# Mutating a minibinder against a Methylobacterium response regulator

Our target was a response regulator from Methylobacterium.

Target sequence: MEPSSPITTYRCICESVSHPEPCALVVDDDGLIRMDAMDILQDAGFRTFEASDGDKAMTLLAREHAVIVLLFTDVQMPGTRNGFAVARETASRWPHIAIVVASGHVRPEPGEMPEVARFIGKPFTSDMVHDHLRDILPDGRKPAPLRNREQAGSAP

Starting binder sequence: SLEKEGRDAADKLEKSFKEKVKEAIKELPDLSQKQKRKLKADIRYEAVKGFVEIKNKYGYSSPEFIKDVKELDKKLVKILEKLKRKVQQ

Nothing here was measured in an experiment: all structures and effects on binding are computational predictions.

## G6L + K40Y

Let's begin with binder mutations G6L + K40Y, which were predicted to strengthen binding. Position 6, in helix 1, made no lasting target contact as glycine or leucine. Neither did K40 in helix 2, but Y40 lay against target D39 and hydrogen-bonded to it. Tyrosine offers both a ring for packing and a hydroxyl for a carboxylate, although leucine may also have helped by steadying its helix. With both mutations kept, this became the current lead.

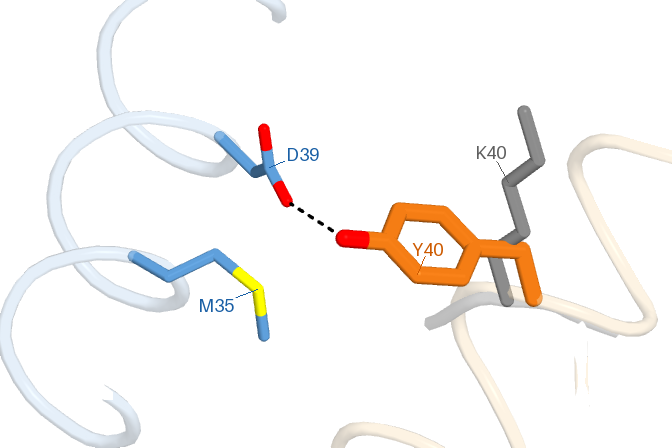
K40Y near target M35 and D39, with the old side chain gray, the new one orange and target residues blue. The close-ups each come from a single predicted structure, whose polar contacts are dashed; only those that persist from model to model count as bonds in the text.

## K18L + N56T

With K18L + N56T, predicted affinity fell sharply. In the lead, K18 on helix 1 had only grazed target M35, while N56 on helix 2 had hydrogen-bonded to the backbone of target G104. The shorter threonine might not reach that backbone, but the model could not place this mutant reliably, so that remained a guess.

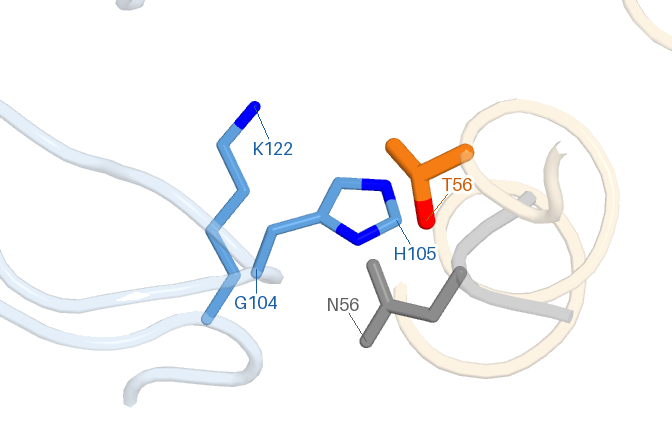
N56T laid onto the lead's pose, with target G104, H105 and K122.

## F17L + I66R

The F17L + I66R mutant was far less likely to bind, by the model, and had no trustworthy bound structure. F17 in helix 1 had covered target L32 and M35, a hydrophobic patch that a smaller leucine might fill less well. I66 in helix 3 had made no regular target contact, though a charge there could have disturbed the binder's own fold.

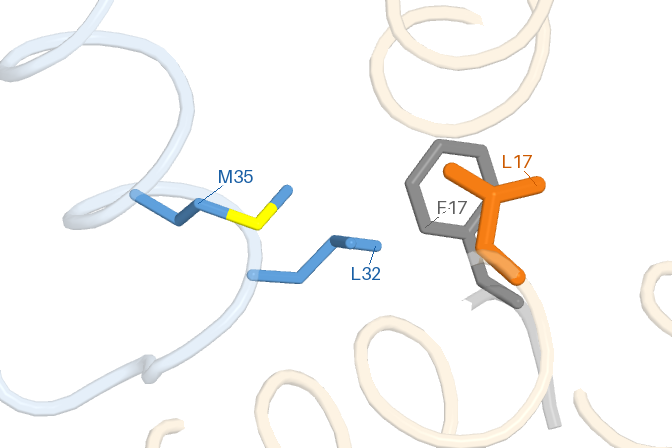
F17L superimposed on the lead's pose, beside target L32 and M35.

## E14K + Y60L

E14K + Y60L was predicted to weaken binding greatly. In helix 1, E14 had rested on target G31 and L32, whereas lysine lay against L32 and M35. The binder's loop residue Y60 had packed against target D30 and hydrogen-bonded to it; leucine, which has no hydroxyl, kept neither contact. Binder R7 also lost its salt bridge to target D29, suggesting a poorer hold on this acidic loop.

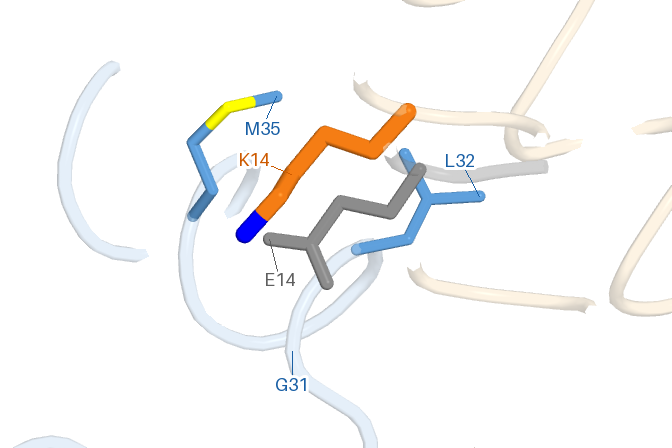
E14K with target G31, L32 and M35.

## R44E + A47G

Predicted affinity dropped steeply for R44E + A47G, both in helix 2. R44 had formed salt bridges with target D36 and D39, and A47 had just brushed target L32. No dependable pose emerged, but consider the charges: glutamate would face two acidic side chains and probably be repelled. Glycine could also have loosened the helix.

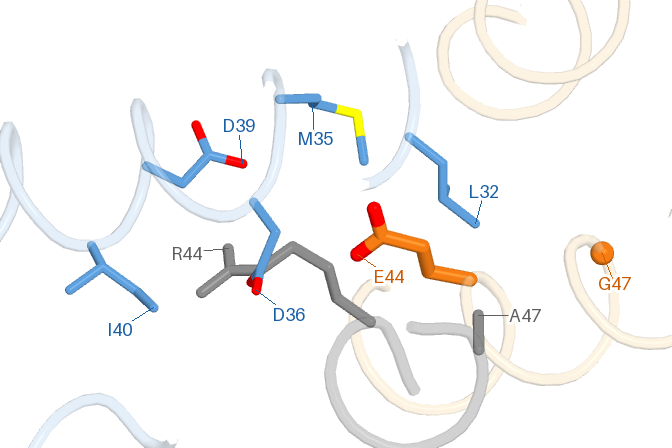
R44E + A47G laid onto the lead's pose, with target L32, M35, D36, D39 and I40.

## R44H + V52Y

R44H + V52Y was predicted to be very harmful, and the binder's placement became uncertain. Histidine is shorter than arginine and mostly neutral, so it was probably a poor partner for target D36 and D39. Further along helix 2, V52 had nestled against target I33 and K122, where a tyrosine may have been too bulky.

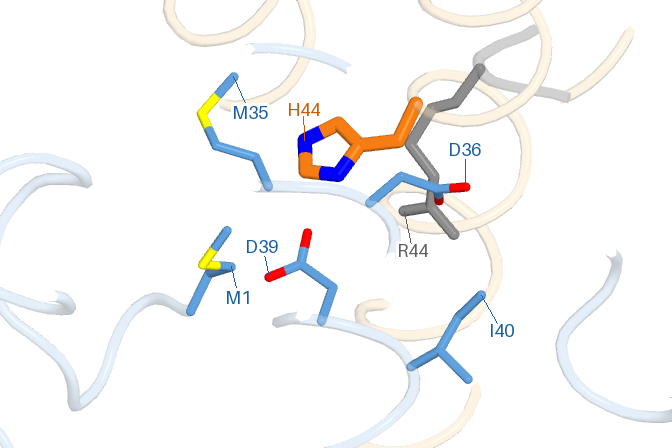
R44H with target M1, M35, D36, D39 and I40.

## K55R + Y60L

By the model, K55R + Y60L made binding much less likely. Arginine at position 55 in helix 2 preserved the salt bridges to target D29 and D30, but L60 gave up the tyrosine's contacts with target D30. The binder shifted, separating its R7, E14 and F17 from target D29, G31 and L32, respectively. Two poor mutants now shared Y60L, which cast suspicion on it without isolating it.

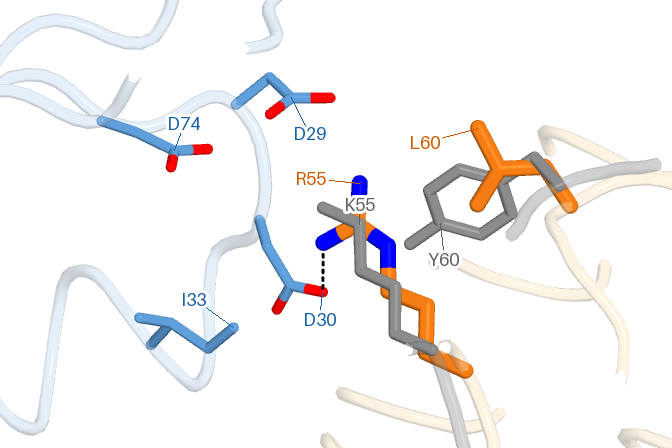
K55R + Y60L among target D29, D30, I33 and D74.

## V48I + K49Y

V48I + K49Y brought a large fall in predicted affinity. These helix 2 neighbours had both touched the target, V48 at L32 and D36, and K49 at P123. Both replacements added bulk and may have crowded a close fit, though the model offered no convincing complex in which to check.

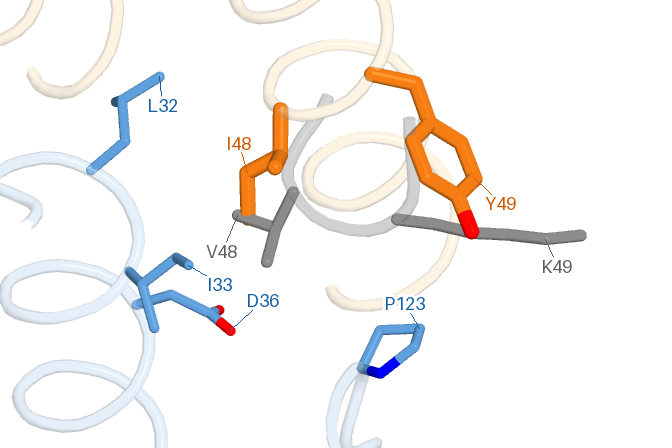
V48I + K49Y with target L32, I33, D36 and P123.

## N56H + Y60T

N56H + Y60T was predicted to weaken binding. Binder position 56 traded its hydrogen bond to the target G104 backbone for a glancing contact with target H105. T60 made no steady contact, and binder R7 lost its bridge to target D29. Notice that threonine has a hydroxyl too: if position 60 was responsible, tyrosine's reach or ring presumably mattered. The lead still carried only G6L + K40Y.

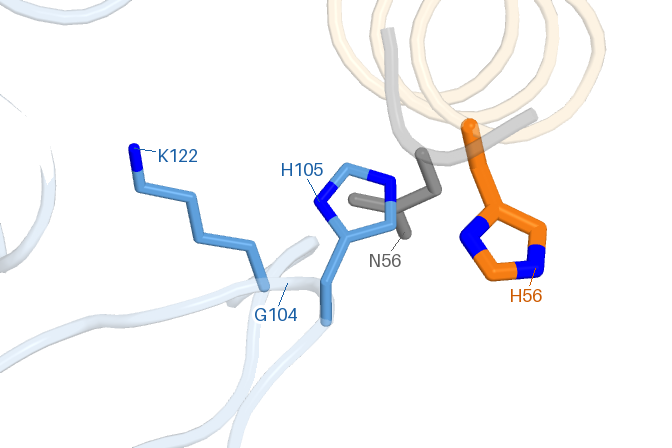
N56H beside target G104, H105 and K122.

## Q35E + S61L

Predicted affinity rose with Q35E + S61L. Neither binder position, 35 in helix 2 or 61 in the loop, consistently touched the target before or after, so local contacts did not explain the gain.

The pose, however, moved. In helix 1, R7 let go of target D29, and E14 left target G31 and L32. In exchange, binder Y60 met target H105, and K70 in helix 3 formed a salt bridge and a backbone hydrogen bond with target D29. The mutations may have favored this arrangement indirectly. Both were carried forward in the current lead.

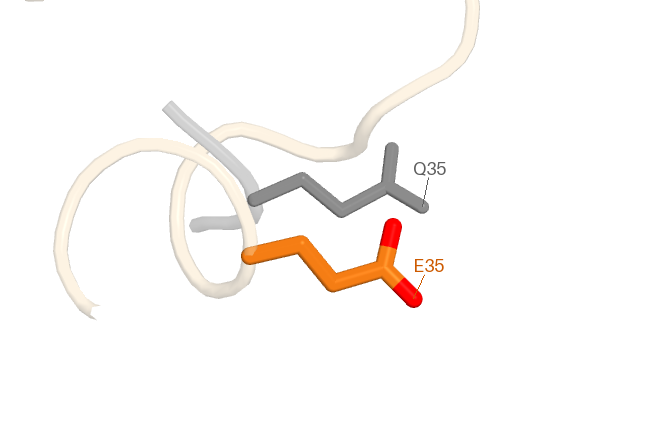
Q35E, with no target residue near enough to be drawn.

## K55N + V77Y

K55N + V77Y was predicted to be harmless, with no clear benefit. N55 lost the lysine's salt bridge and only skimmed target D30. In helix 3, V77 had contacted target G31 and L32, while tyrosine reached G31 and M35. Binder L80 gained contact with target L32, and binder K70 lost its backbone hydrogen bond. New packing perhaps offset the lost polar contacts; the lead stayed as it was.

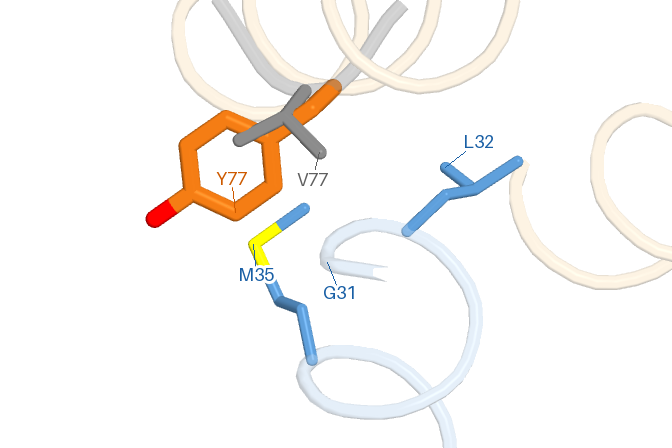
V77Y with target G31, L32 and M35.

## D68S + E81M

The helix 3 pair D68S + E81M was predicted to weaken binding severely. Position 68 had no persistent target contact in either form. E81 had leaned on target M35, and methionine, though more hydrophobic, did not. The pose moved toward helix 1 contacts, while binder N56 and K70 lost their hydrogen bonds to the target backbone. Removing two negative charges may have unsettled the lead's arrangement.

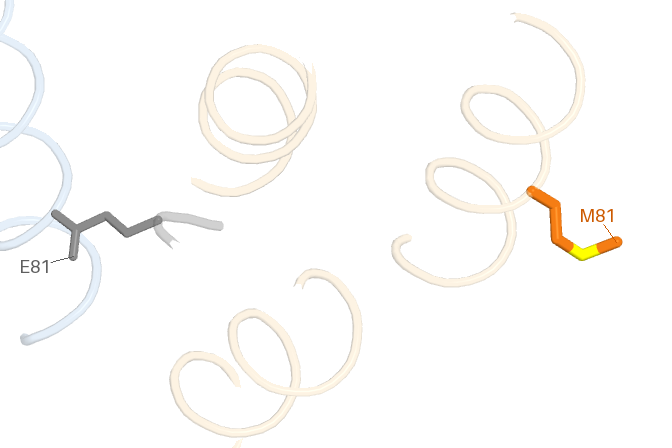
E81M, with the old binder laid onto the new pose and no target residue close enough to be drawn.

## D30K + Y40K

Binder mutations D30K + Y40K sent predicted affinity far down. The binder's position 30, in helix 1, had no stable target contact either way. Restoring K40 removed the tyrosine's packing and hydrogen bond with target D39, and in the altered pose binder K70 lost target D29. That fitted a useful role for Y40, although it was never changed alone.

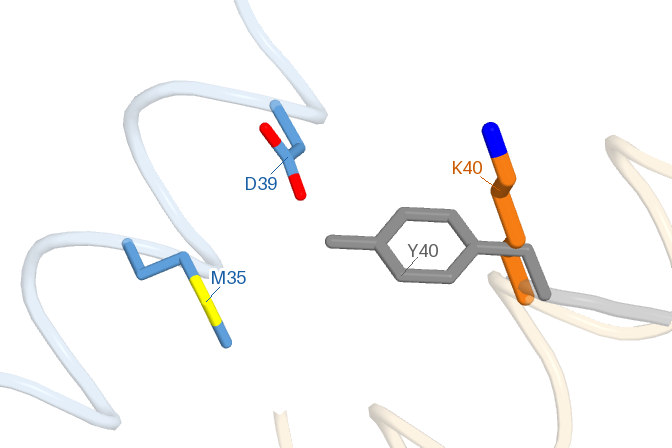
Y40K near target M35 and D39.

## Y45M + F51M

The model made Y45M + F51M far less likely to bind. In helix 2, Y45 had rested on target T125, and F51 on target D30, L32 and I33. M45 lost its contact, and M51 only grazed target D30 and I33. The binder again shifted toward helix 1 contacts. Flexible methionines apparently could not replace the broad rings, though either mutation might have dominated.

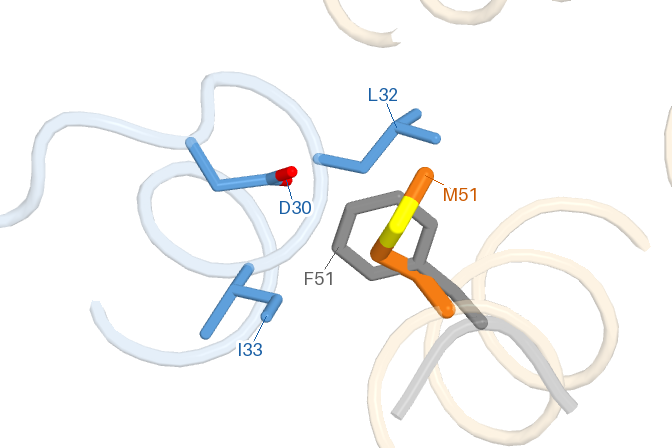
F51M with target D30, L32 and I33.

## A47V + K84R

A47V + K84R left predicted affinity essentially unchanged. V47 sat more fully against target L32 than alanine had. In helix 3, R84 kept the lysine's packing on target M35 and salt bridge to target D39, suggesting that either long, positive side chain could serve. Neither mutation was kept.

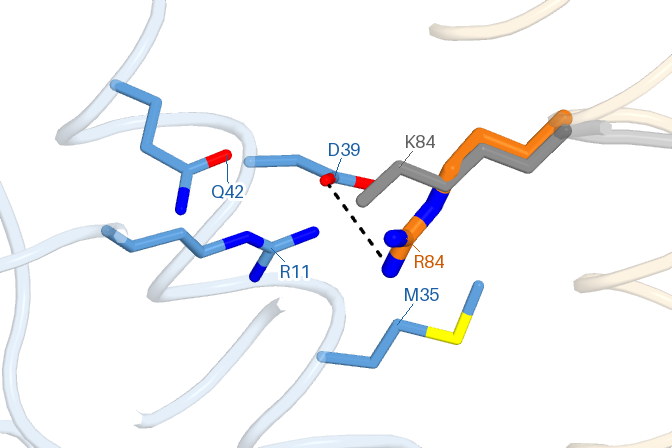
K84R with target R11, M35, D39 and Q42.

## G6L + Q35E + K40Y + S61L

The best design overall carried G6L + Q35E + K40Y + S61L and was predicted to bind far more strongly than the start, with a confidently modelled interface.

Final binder sequence: SLEKELRDAADKLEKSFKEKVKEAIKELPDLSQKEKRKLYADIRYEAVKGFVEIKNKYGYLSPEFIKDVKELDKKLVKILEKLKRKVQQ

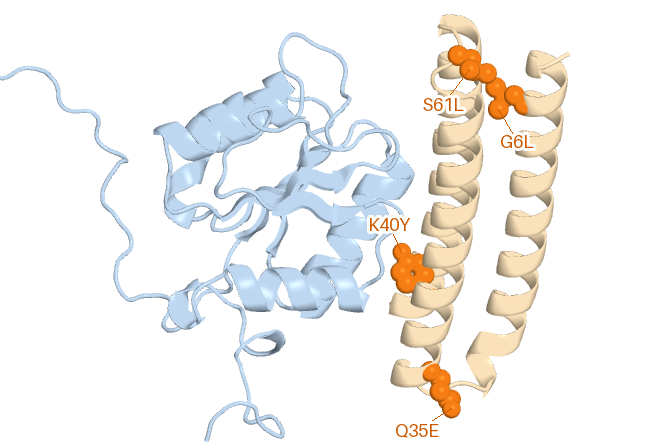
The whole final complex, with the target pale blue, the binder pale orange and side chains that differ from the start as orange spheres.

So what did this target want? The predictions favored a hydrophobic centre flanked by partners for acidic residues. Binder V48, F51, L76, V77 and L80 covered the patch formed by target L32, I33 and M35. On one side, binder R44 bridged target D36 and D39, with binder Y40 and a positive residue at 84 also holding D39. On the other, binder K55 and K70 met the target's D29 and D30 loop, although K55 could be spared alongside V77Y. At the rim, binder N56 hydrogen-bonded to the target G104 backbone, and binder Y60 lay against target Q76 and H105.

Since mutations came in pairs, lessons about single positions remained inferences. Still, the predictions favored keeping arginine at binder position 44, asparagine at 56, compact side chains at 48 and 52, and aromatic rings at 40, 45, 51 and 60. They argued against removing or reversing the charge at 44, crowding the middle of helix 2, and assuming that residues outside the interface could be changed freely.